Substitutions in a nanobody directed at a STAS domain-containing protein

Target, a STAS domain-containing protein from bacterium ADurb.Bin236 (possibly a single domain of it): MRDLKVEAKQADNGIELQLVGELIFSDTKQFMTDIPIRVRDKGPCVILNLDKLKFIDSAGLGSILYVSEALRMQCQSLRIINANNIIKNLLSKIKGVGTFILED

Starting binder, a nanobody of 117 residues: EVQLVESGGGLVQTGGSLRLSCTASGSLSDFVYMGWYRQVPGTQYELVAGIVSGGLTLYEDSVKGRFTISRDNAKNTLYLQMNSLKPEDTGMYYCAGLNAVTIAVSWGQGTQVTVSS

Folding the sequences together gives this model.
């Protein structure tokens, strides 16, 4: 099983994280614990760039909701960009509960 | 389909306690993410406490140390224990969750919590 990789780069108003691989059940505990710590104090705008994310399961979707709320509690917004059509459709189904912004 | 029903709200004085319950008609273990939300009239829903199926929790800063979220899959129930209640905790409290089987969000009808000074 290939581990999820998270690659960070600085953005103008915050930080961009590129997710590489898959965000599935085996990755979600680490994802939920590590991401809020990693982006804390890096600016108000956190971007998840999903252009290299191949798959997300239901646990992965739950972890996105968790992270979006954790970031809001740190006074940070979460913006999700470059999701493929399948992943974008799944994220749109949960958008009403989360505080993340899903870009077309 | 899977229904979420809240109970346990009511009127309580400052410093008091309430325990909210959220019972699922189906299997609570099907929810990968659940949370308690509250709404101040005229505003968006605000997460108060969340829990994922692996047990990791998160809490709004204003309730940390006072509120505890927990789930009992055998009883198909999500709980919110609310201690040391303050007037600013007043609101309509909702249970919601992401069902892993249907990939859909379910919401309860809400239960009113009123904290008098």
């Amino acid at each position: 099983m290939r581990d999820l990789k998270v690659e960070a780069k600085q953005a103008d108003n915050g930080i961009e994280l590129q997710l590489v691989g898959e965000l599935i059940f085996s990755d979600t505990k680490q994802f939920m614990t590590d991401i809020p710590i990693r982006v804390r104090d890096k600016g108000p705008c956190v971007i998840l760039n999903l252009d290299k994310l191949k798959f997300i399961d239901s646990a992965g979707l739950g972890s996105i909701l968790y992270v979006s709320e954790a970031l809001r509690m740190q006074c940070q917004s979460l913006r999700i960009i470059n999701a493929n059509n399948i992943i974008k459709n799944l994220l749109s189904k949960i958008k009403g509960v989360g505080t993340f912004i899903l870009e077309d | 389909e899977v229904q979420l029903v809240e109970s346990g709200g009511g009127l309580v004085q400052t410093g008091g306690s309430l325990r909210l319950s959220c019972t699922a008609s189906g299997s609570l273990s099907d929810f990968v993410y659940m949370g308690w939300y509250r709404q101040v009239p005229g505003t968006q829903y605000e997460l108060v406490a969340g829990i994922v199926s692996g047990g990791l929790t998160l809490y709004e800063d204003s309730v940390k140390g006072r509120f505890t979220i927990s789930r009992d899959n055998a009883k198909n129930t999500l709980y919110l224990q609310m201690n040391s209640l303050k007037p600013e905790d007043t609101g309509m409290y909702y249970c919601a969750g992401l069902n892993a089987v249907t990939i859909a969000v379910s919401w309860g009808q809400g239960t009113q919590v009123t904290v008098s000074s």

The site was a mostly helical face of the target, with a nonpolar stretch formed by Leu61, Leu65, Tyr66, Ile94 and the loop residue Val97. Met32 and Thr33 flanked it near Tyr66, Ser58 and Ala59 lay near Leu61, and Glu69, Arg72 and Met73 continued along the helix. The starting binder covered this face with all three CDR loops and part of its framework. Residues are numbered sequentially along each chain, not by an antibody scheme, and all substitutions were in the binder. Every structure and binding effect described here was computed, and none was measured.

Design 1. L58K+L98M was predicted to diminish binding sharply relative to the starting design. The binder's Leu58, in CDR2, had rested against the target's Tyr66 and Met73, while Leu98, in CDR3, had met the target's Leu61, Leu65 and Ile94. The variant could not be placed reliably, so its contacts were unknown. Lysine brought a charge to a nonpolar contact and methionine kept the other nonpolar, which made lysine the likelier cause, though the pair could not be separated.

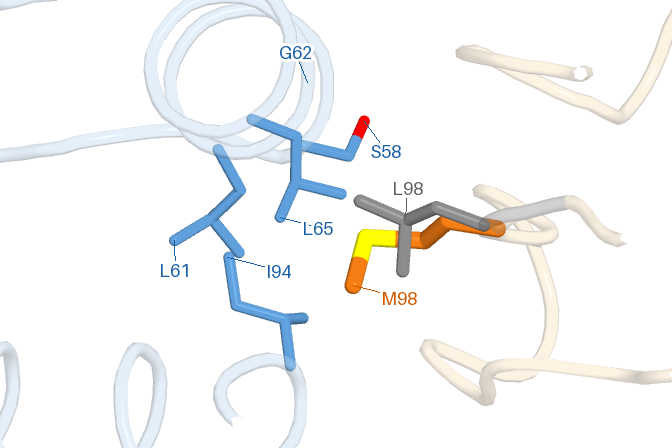
L98M, with the variant laid onto the earlier design's pose, showing the old side chain in gray, the new one in orange and the target's Ser58, Leu61, Gly62, Leu65 and Ile94 in blue. These views use one predicted model apiece and draw its polar contacts as dashes; the text goes by what most predictions agree on, which may be fewer bonds.

Design 2. With L98P, predicted affinity fell steeply. No dependable pose emerged to compare with leucine's contacts to the target's Leu61, Leu65 and Ile94. Proline has a shorter reach and restricts the backbone, so it may have both vacated this nonpolar patch and distorted CDR3.

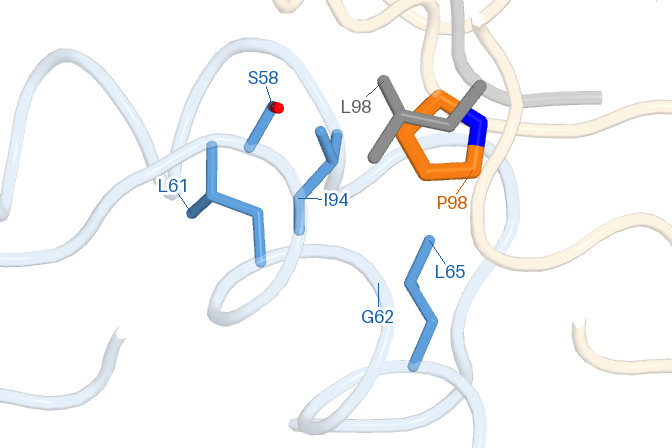
L98P beside the target's Ser58, Leu61, Gly62, Leu65 and Ile94.

Design 3. The predicted effect of L58Y was strongly negative. The model no longer settled on a binding arrangement. Tyrosine is longer and more rigid than leucine and ends in a polar hydroxyl, and the space by the target's Tyr66 and Met73 may not have accommodated it.

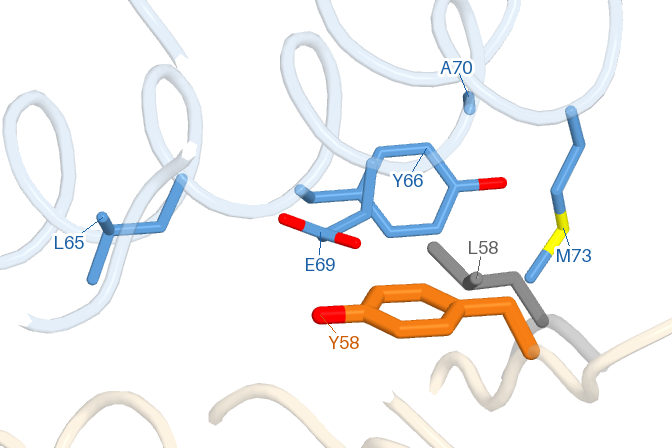
L58Y with the target's Leu65, Tyr66, Glu69, Ala70 and Met73.

Design 4. Y33F+L98I was less likely to bind, by the model. The binder's Tyr33, in CDR1, had lain against the target's Leu65 and Tyr66, and Leu98 shared the contact with Leu65. One substitution removed a hydroxyl and the other moved a side-chain branch closer to the backbone. Both were conservative, yet the pose became uncertain, and neither could be singled out.

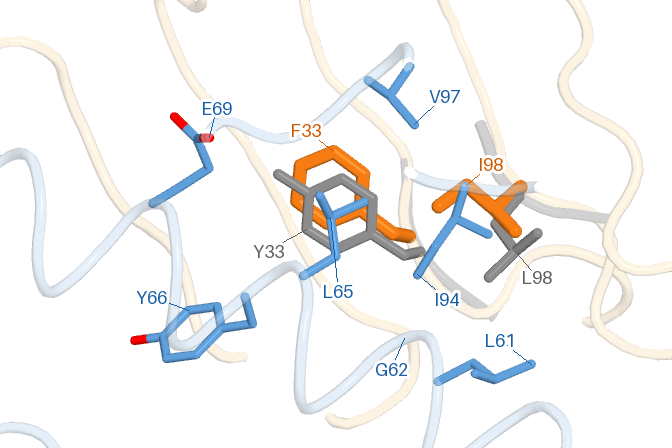
Y33F+L98I among the target's Leu61, Gly62, Leu65, Tyr66, Glu69, Ile94 and Val97.

Design 5. L58K+Y59F was predicted to be very harmful. The binder's Tyr59, in CDR2, had only grazed the target's Met73, whereas Leu58 had sat against both Tyr66 and Met73. Again there was no trustworthy pose. L58K was never tried alone, but both designs containing it fared badly, as did L58Y, which suggested that this position suited a medium-sized nonpolar side chain.

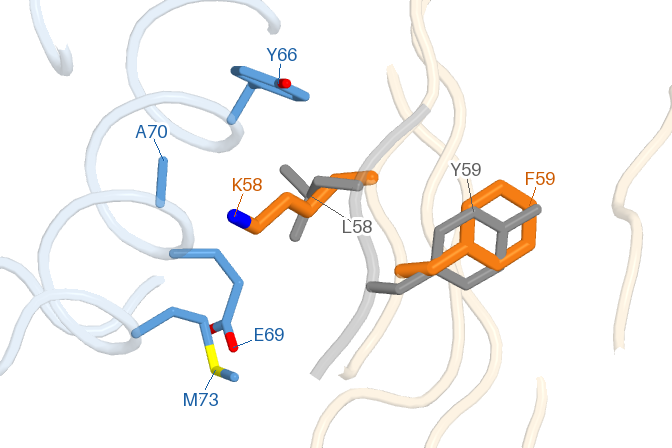
L58K+Y59F near the target's Tyr66, Glu69, Ala70 and Met73.

Design 6. L56V lowered predicted affinity. The binder's Leu56, in CDR2, had touched the target's Met32, Thr33 and Tyr66. Valine kept Met32 and Tyr66 but lost Thr33, and in CDR3 the binder's Ile103 came away from the target's Ser58. Valine was probably too short to fill this part of the interface.

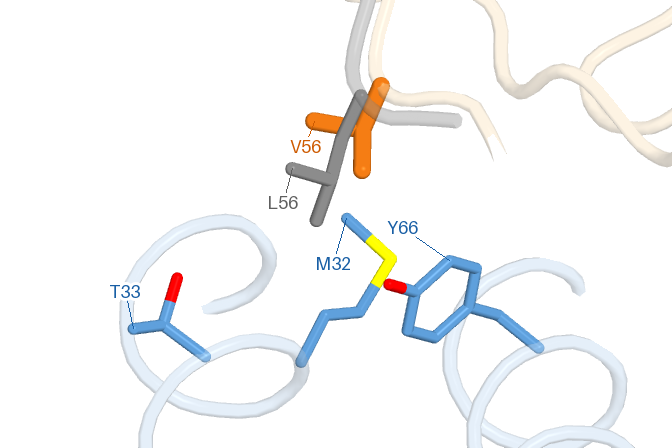
L56V facing the target's Met32, Thr33 and Tyr66.

Design 7. For L56Y, the predicted effect was negative. Tyrosine retained the target's Met32 and Tyr66 and exchanged Thr33 for Lys29. Elsewhere, the binder's Tyr33 lost the target's Tyr66, framework Leu47 lost Met73, and Ile103 lost Ser58. These scattered losses suggested that the rigid ring was accommodated by shifting the whole binder.

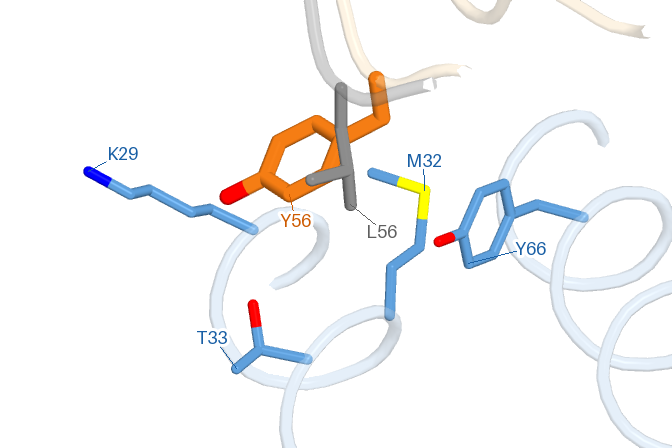
L56Y with the target's Lys29, Met32, Thr33 and Tyr66.

Design 8. L56M was predicted to boost binding. Methionine reached the target's Lys29, Met32 and Tyr66, the same residues as tyrosine had, but without the losses elsewhere. Its slender, flexible chain presumably supplied the length while adapting to the surface, so that the rest of the binder could stay seated. This became the best design so far.

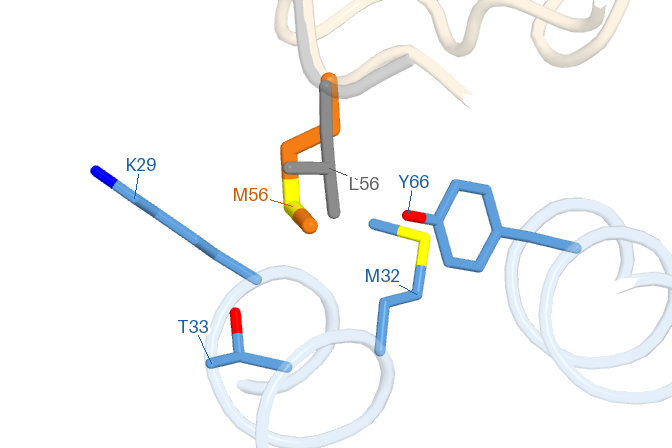
L56M with the target's Lys29, Met32, Thr33 and Tyr66.

Design 9. Adding V32P raised predicted affinity. The binder's Val32, in CDR1, had met the target's Ser58 and Ala59. Proline kept only Ser58, while the neighboring binder residue Tyr33 gained a contact with the target's Gly62. Proline may have held CDR1 in a shape that brought the aromatic ring closer to the helix, where glycine's lack of a side chain leaves room. V32P was carried forward with L56M.

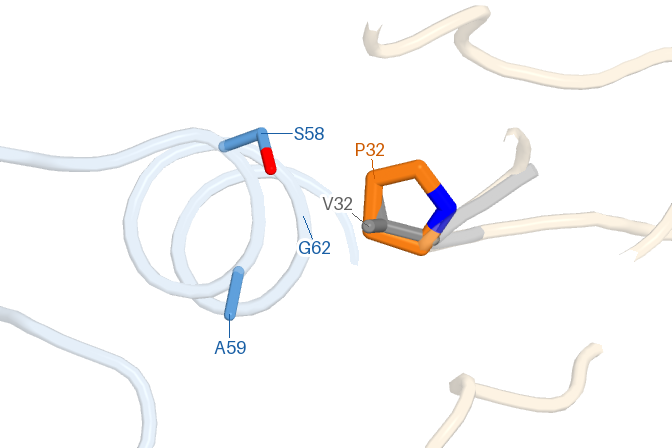
V32P next to the target's Ser58, Ala59 and Gly62.

Design 10. Y33F+L98M was more likely to bind, by the model, than the best design so far. The binder's Phe33 kept tyrosine's contacts with the target's Gly62, Leu65 and Tyr66, and Met98 kept leucine's with Leu61, Leu65 and Ile94. Elsewhere, the binder's Leu47 gained a backbone hydrogen bond to the target's Arg72, and Val105 in CDR3 reached the target's Gly96. A less polar ring and a more flexible chain may have allowed a closer fit, but their shares of the gain were unknown. Each had appeared in an earlier unfavorable pair, with a different partner and background, so those results had not ruled them out. Both were kept.

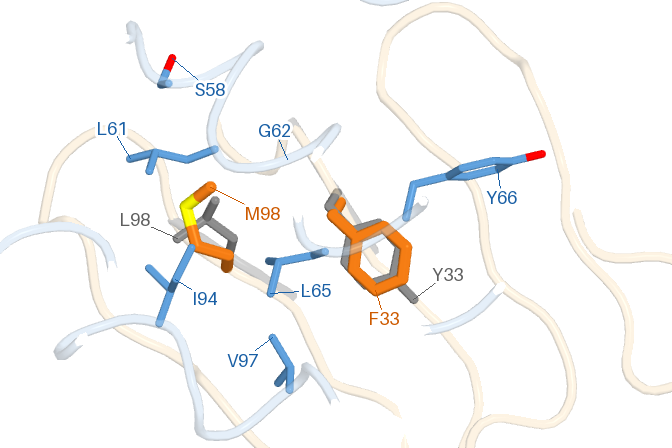
Y33F+L98M among the target's Ser58, Leu61, Gly62, Leu65, Tyr66, Ile94 and Val97.

Design 11. V52I was predicted to diminish binding severely. At this CDR2 position, isoleucine touched the target's Met32 and Tyr66 just as valine had, so the contacts did not explain the result. One possibility was that the spot was too tight for even an extra methyl group.

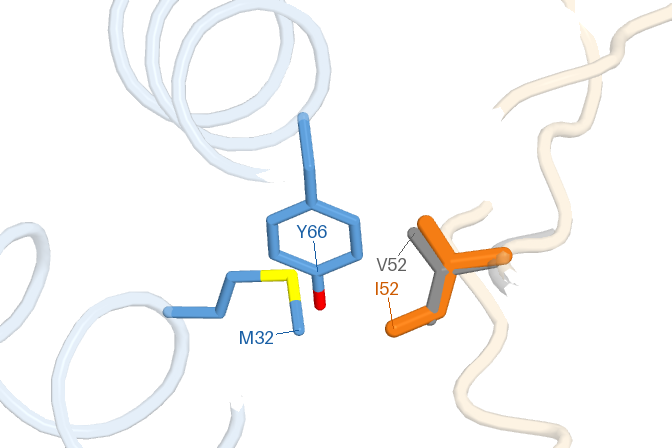
V52I against the target's Met32 and Tyr66.

Design 12. Predicted affinity dropped markedly with M56Y. Tyrosine kept the target's Lys29 and Met32 but lost Tyr66. The backbone hydrogen bond from the binder's Thr57 to that same Tyr66 also disappeared, as did the contact between framework Trp107 and the target's Val97. The binder's Phe33 gained Val97 and framework Tyr37 formed a hydrogen bond to the target's Glu69, but these evidently did not compensate. As in design 7, a ring at position 56 seemed to disturb the wider interface.

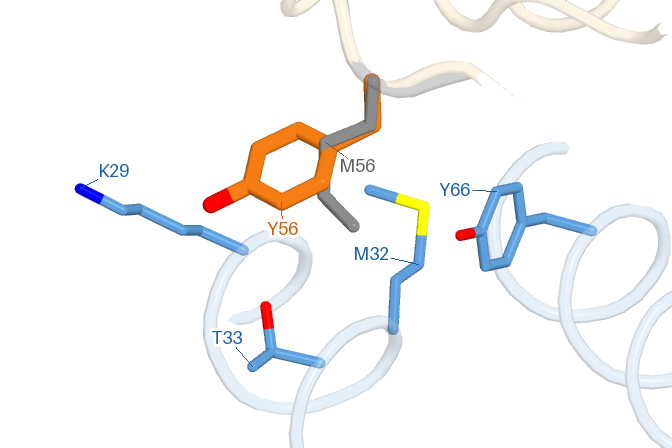
M56Y with the target's Lys29, Met32, Thr33 and Tyr66.

Design 13. F33I had a large negative predicted effect. The binder's Phe33 had spanned the target's Gly62, Leu65 and Tyr66, and with isoleucine no reliable placement was found. Being nonpolar was apparently not enough here, and the broad, flat face of an aromatic ring probably mattered.

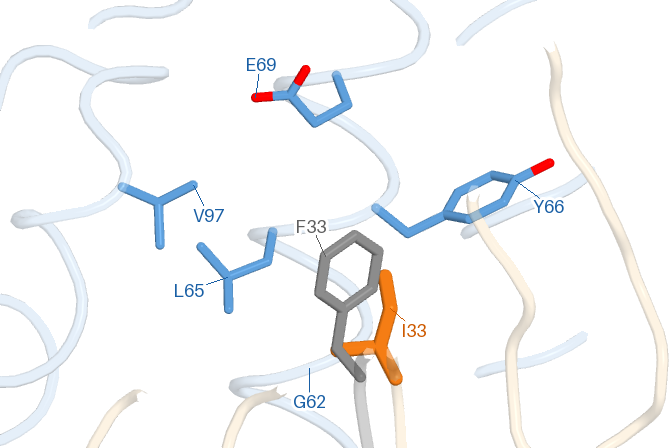
F33I near the target's Gly62, Leu65, Tyr66, Glu69 and Val97.

Design 14. F33W+V105T was predicted to be helpful. The binder's Trp33 kept the target's Leu65 and Tyr66, gave up Gly62, and extended to Glu69 and Val97. Thr105, similar in shape to valine but more polar, retained the contacts with the target's Ile94, Gly96 and Val97. The backbone hydrogen bonds from the binder's Leu47 to the target's Arg72 and from Thr57 to Tyr66 were both lost. The larger ring, bridging helix and loop, offered a plausible explanation for the gain, although neither substitution was tested alone. Both entered the best design so far.

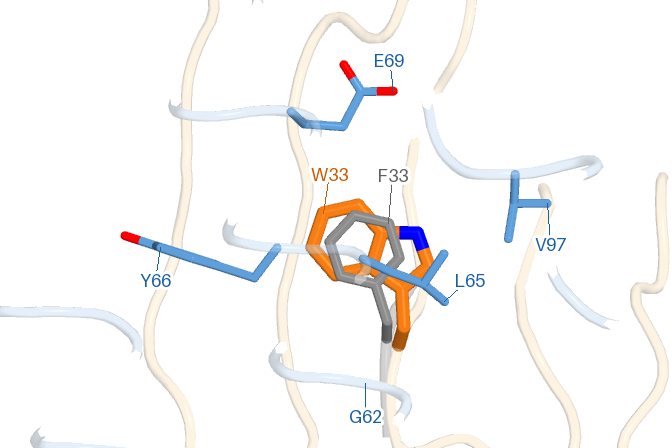
F33W with the target's Gly62, Leu65, Tyr66, Glu69 and Val97.

Design 15. A96E+I103Y, both in CDR3, was much less likely to bind, by the model. The binder's Glu96, like alanine before it, only brushed the target's Val97. Ile103 had by then been lying against the target's Leu61, Leu90 and Lys93; tyrosine lost Lys93 and added Asp57 and Ser58, and the binder's Met98 also gained Ser58. However, the binder's Tyr37 lost a hydrogen bond to the backbone of the target's Val97, and framework Glu60 lost its salt bridge with the target's Arg72. Either the bulky ring or the new charge near a nonpolar residue could have displaced the binder.

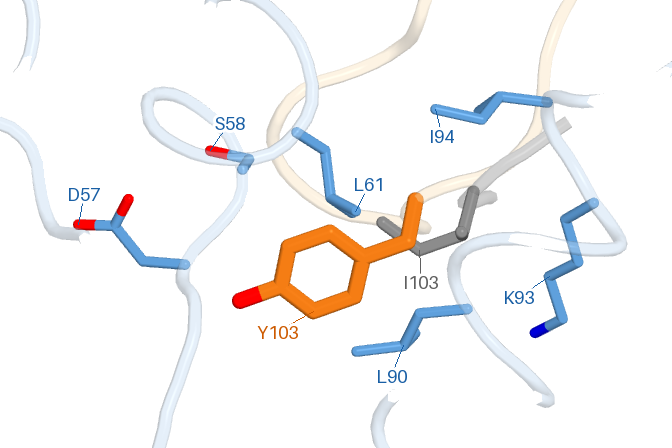
I103Y among the target's Asp57, Ser58, Leu61, Leu90, Lys93 and Ile94.

Design 16. G97F+I103T reduced predicted affinity greatly. The binder's Gly97, in CDR3, had made marginal contact with the target's Val97, and phenylalanine found no consistent partner on the target. Thr103 kept the target's Lys93 but lost Leu61 and Leu90. The binder's Trp33 and Tyr37 both lost hold of the target's Val97, including the Tyr37 hydrogen bond, while Met56 gained the target's Thr33 and Glu60 gained Met73. The smaller, polar threonine may have left the leucines uncovered, or replacing glycine may have reshaped CDR3; the two effects could not be told apart.

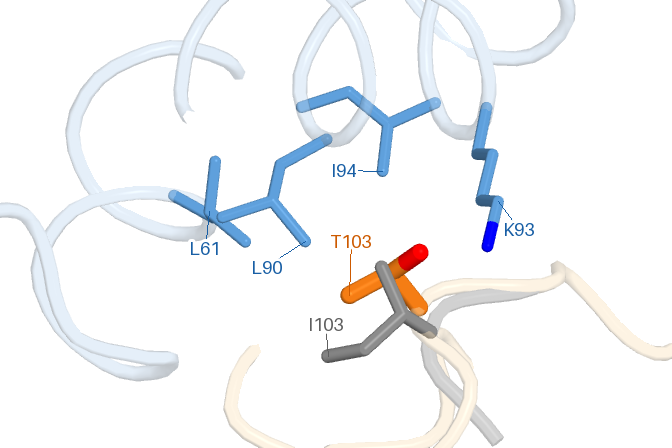
I103T beside the target's Leu61, Leu90, Lys93 and Ile94.

Design 14 was the best overall, differing from the start by V32P+Y33W+L56M+L98M+V105T. Its predicted binding was far better than that of the starting design, and its interface was modelled with confidence.

Final binder: EVQLVESGGGLVQTGGSLRLSCTASGSLSDFPWMGWYRQVPGTQYELVAGIVSGGMTLYEDSVKGRFTISRDNAKNTLYLQMNSLKPEDTGMYYCAGMNAVTIATSWGQGTQVTVSS

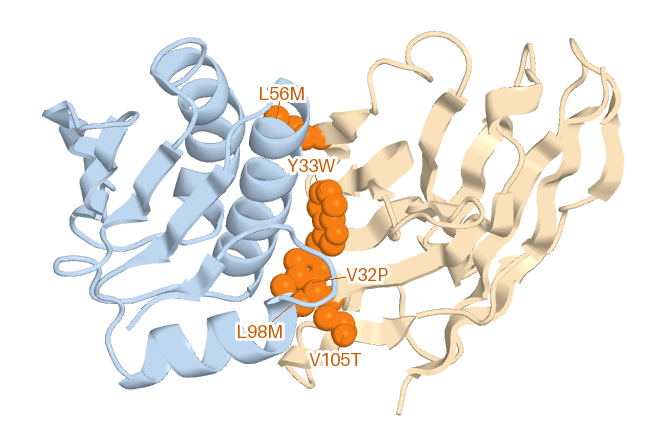
The whole final complex, with the target in pale blue, the binder in pale orange and the side chains that differ from the start as orange spheres.

For this target, the predictions favored a closely fitted, mostly nonpolar interface centered on its Leu65 and Tyr66. Binder position 33 called for an aromatic ring, with tryptophan in the best design also reaching the target's Glu69 and Val97, and proline was preferred to valine next door at 32. In CDR2, the predictions favored valine at 52 and flexible methionine at 56, both against the target's Met32 and Tyr66, and leucine at 58 along Tyr66, Glu69, Ala70 and Met73. In CDR3, the best design used methionine at 98 for the target's Leu61, Leu65 and Ile94, isoleucine at 103 for Leu61, Leu90 and Lys93, and threonine at 105 for Ile94, Gly96 and Val97. The framework contributed too, with Tyr37 and Trp107 at the target's Val97, Leu47 at Glu69 and Met73, and Glu60 in a salt bridge with Arg72.

The predictions argued against isoleucine at binder positions 33 and 52, valine or tyrosine at 56, tyrosine at 58 and proline at 98. Lysine at 58, isoleucine at 98, phenylalanine at 59 or 97, glutamate at 96, and tyrosine or threonine at 103 appeared only in unfavorable pairs, so the evidence against each was less direct.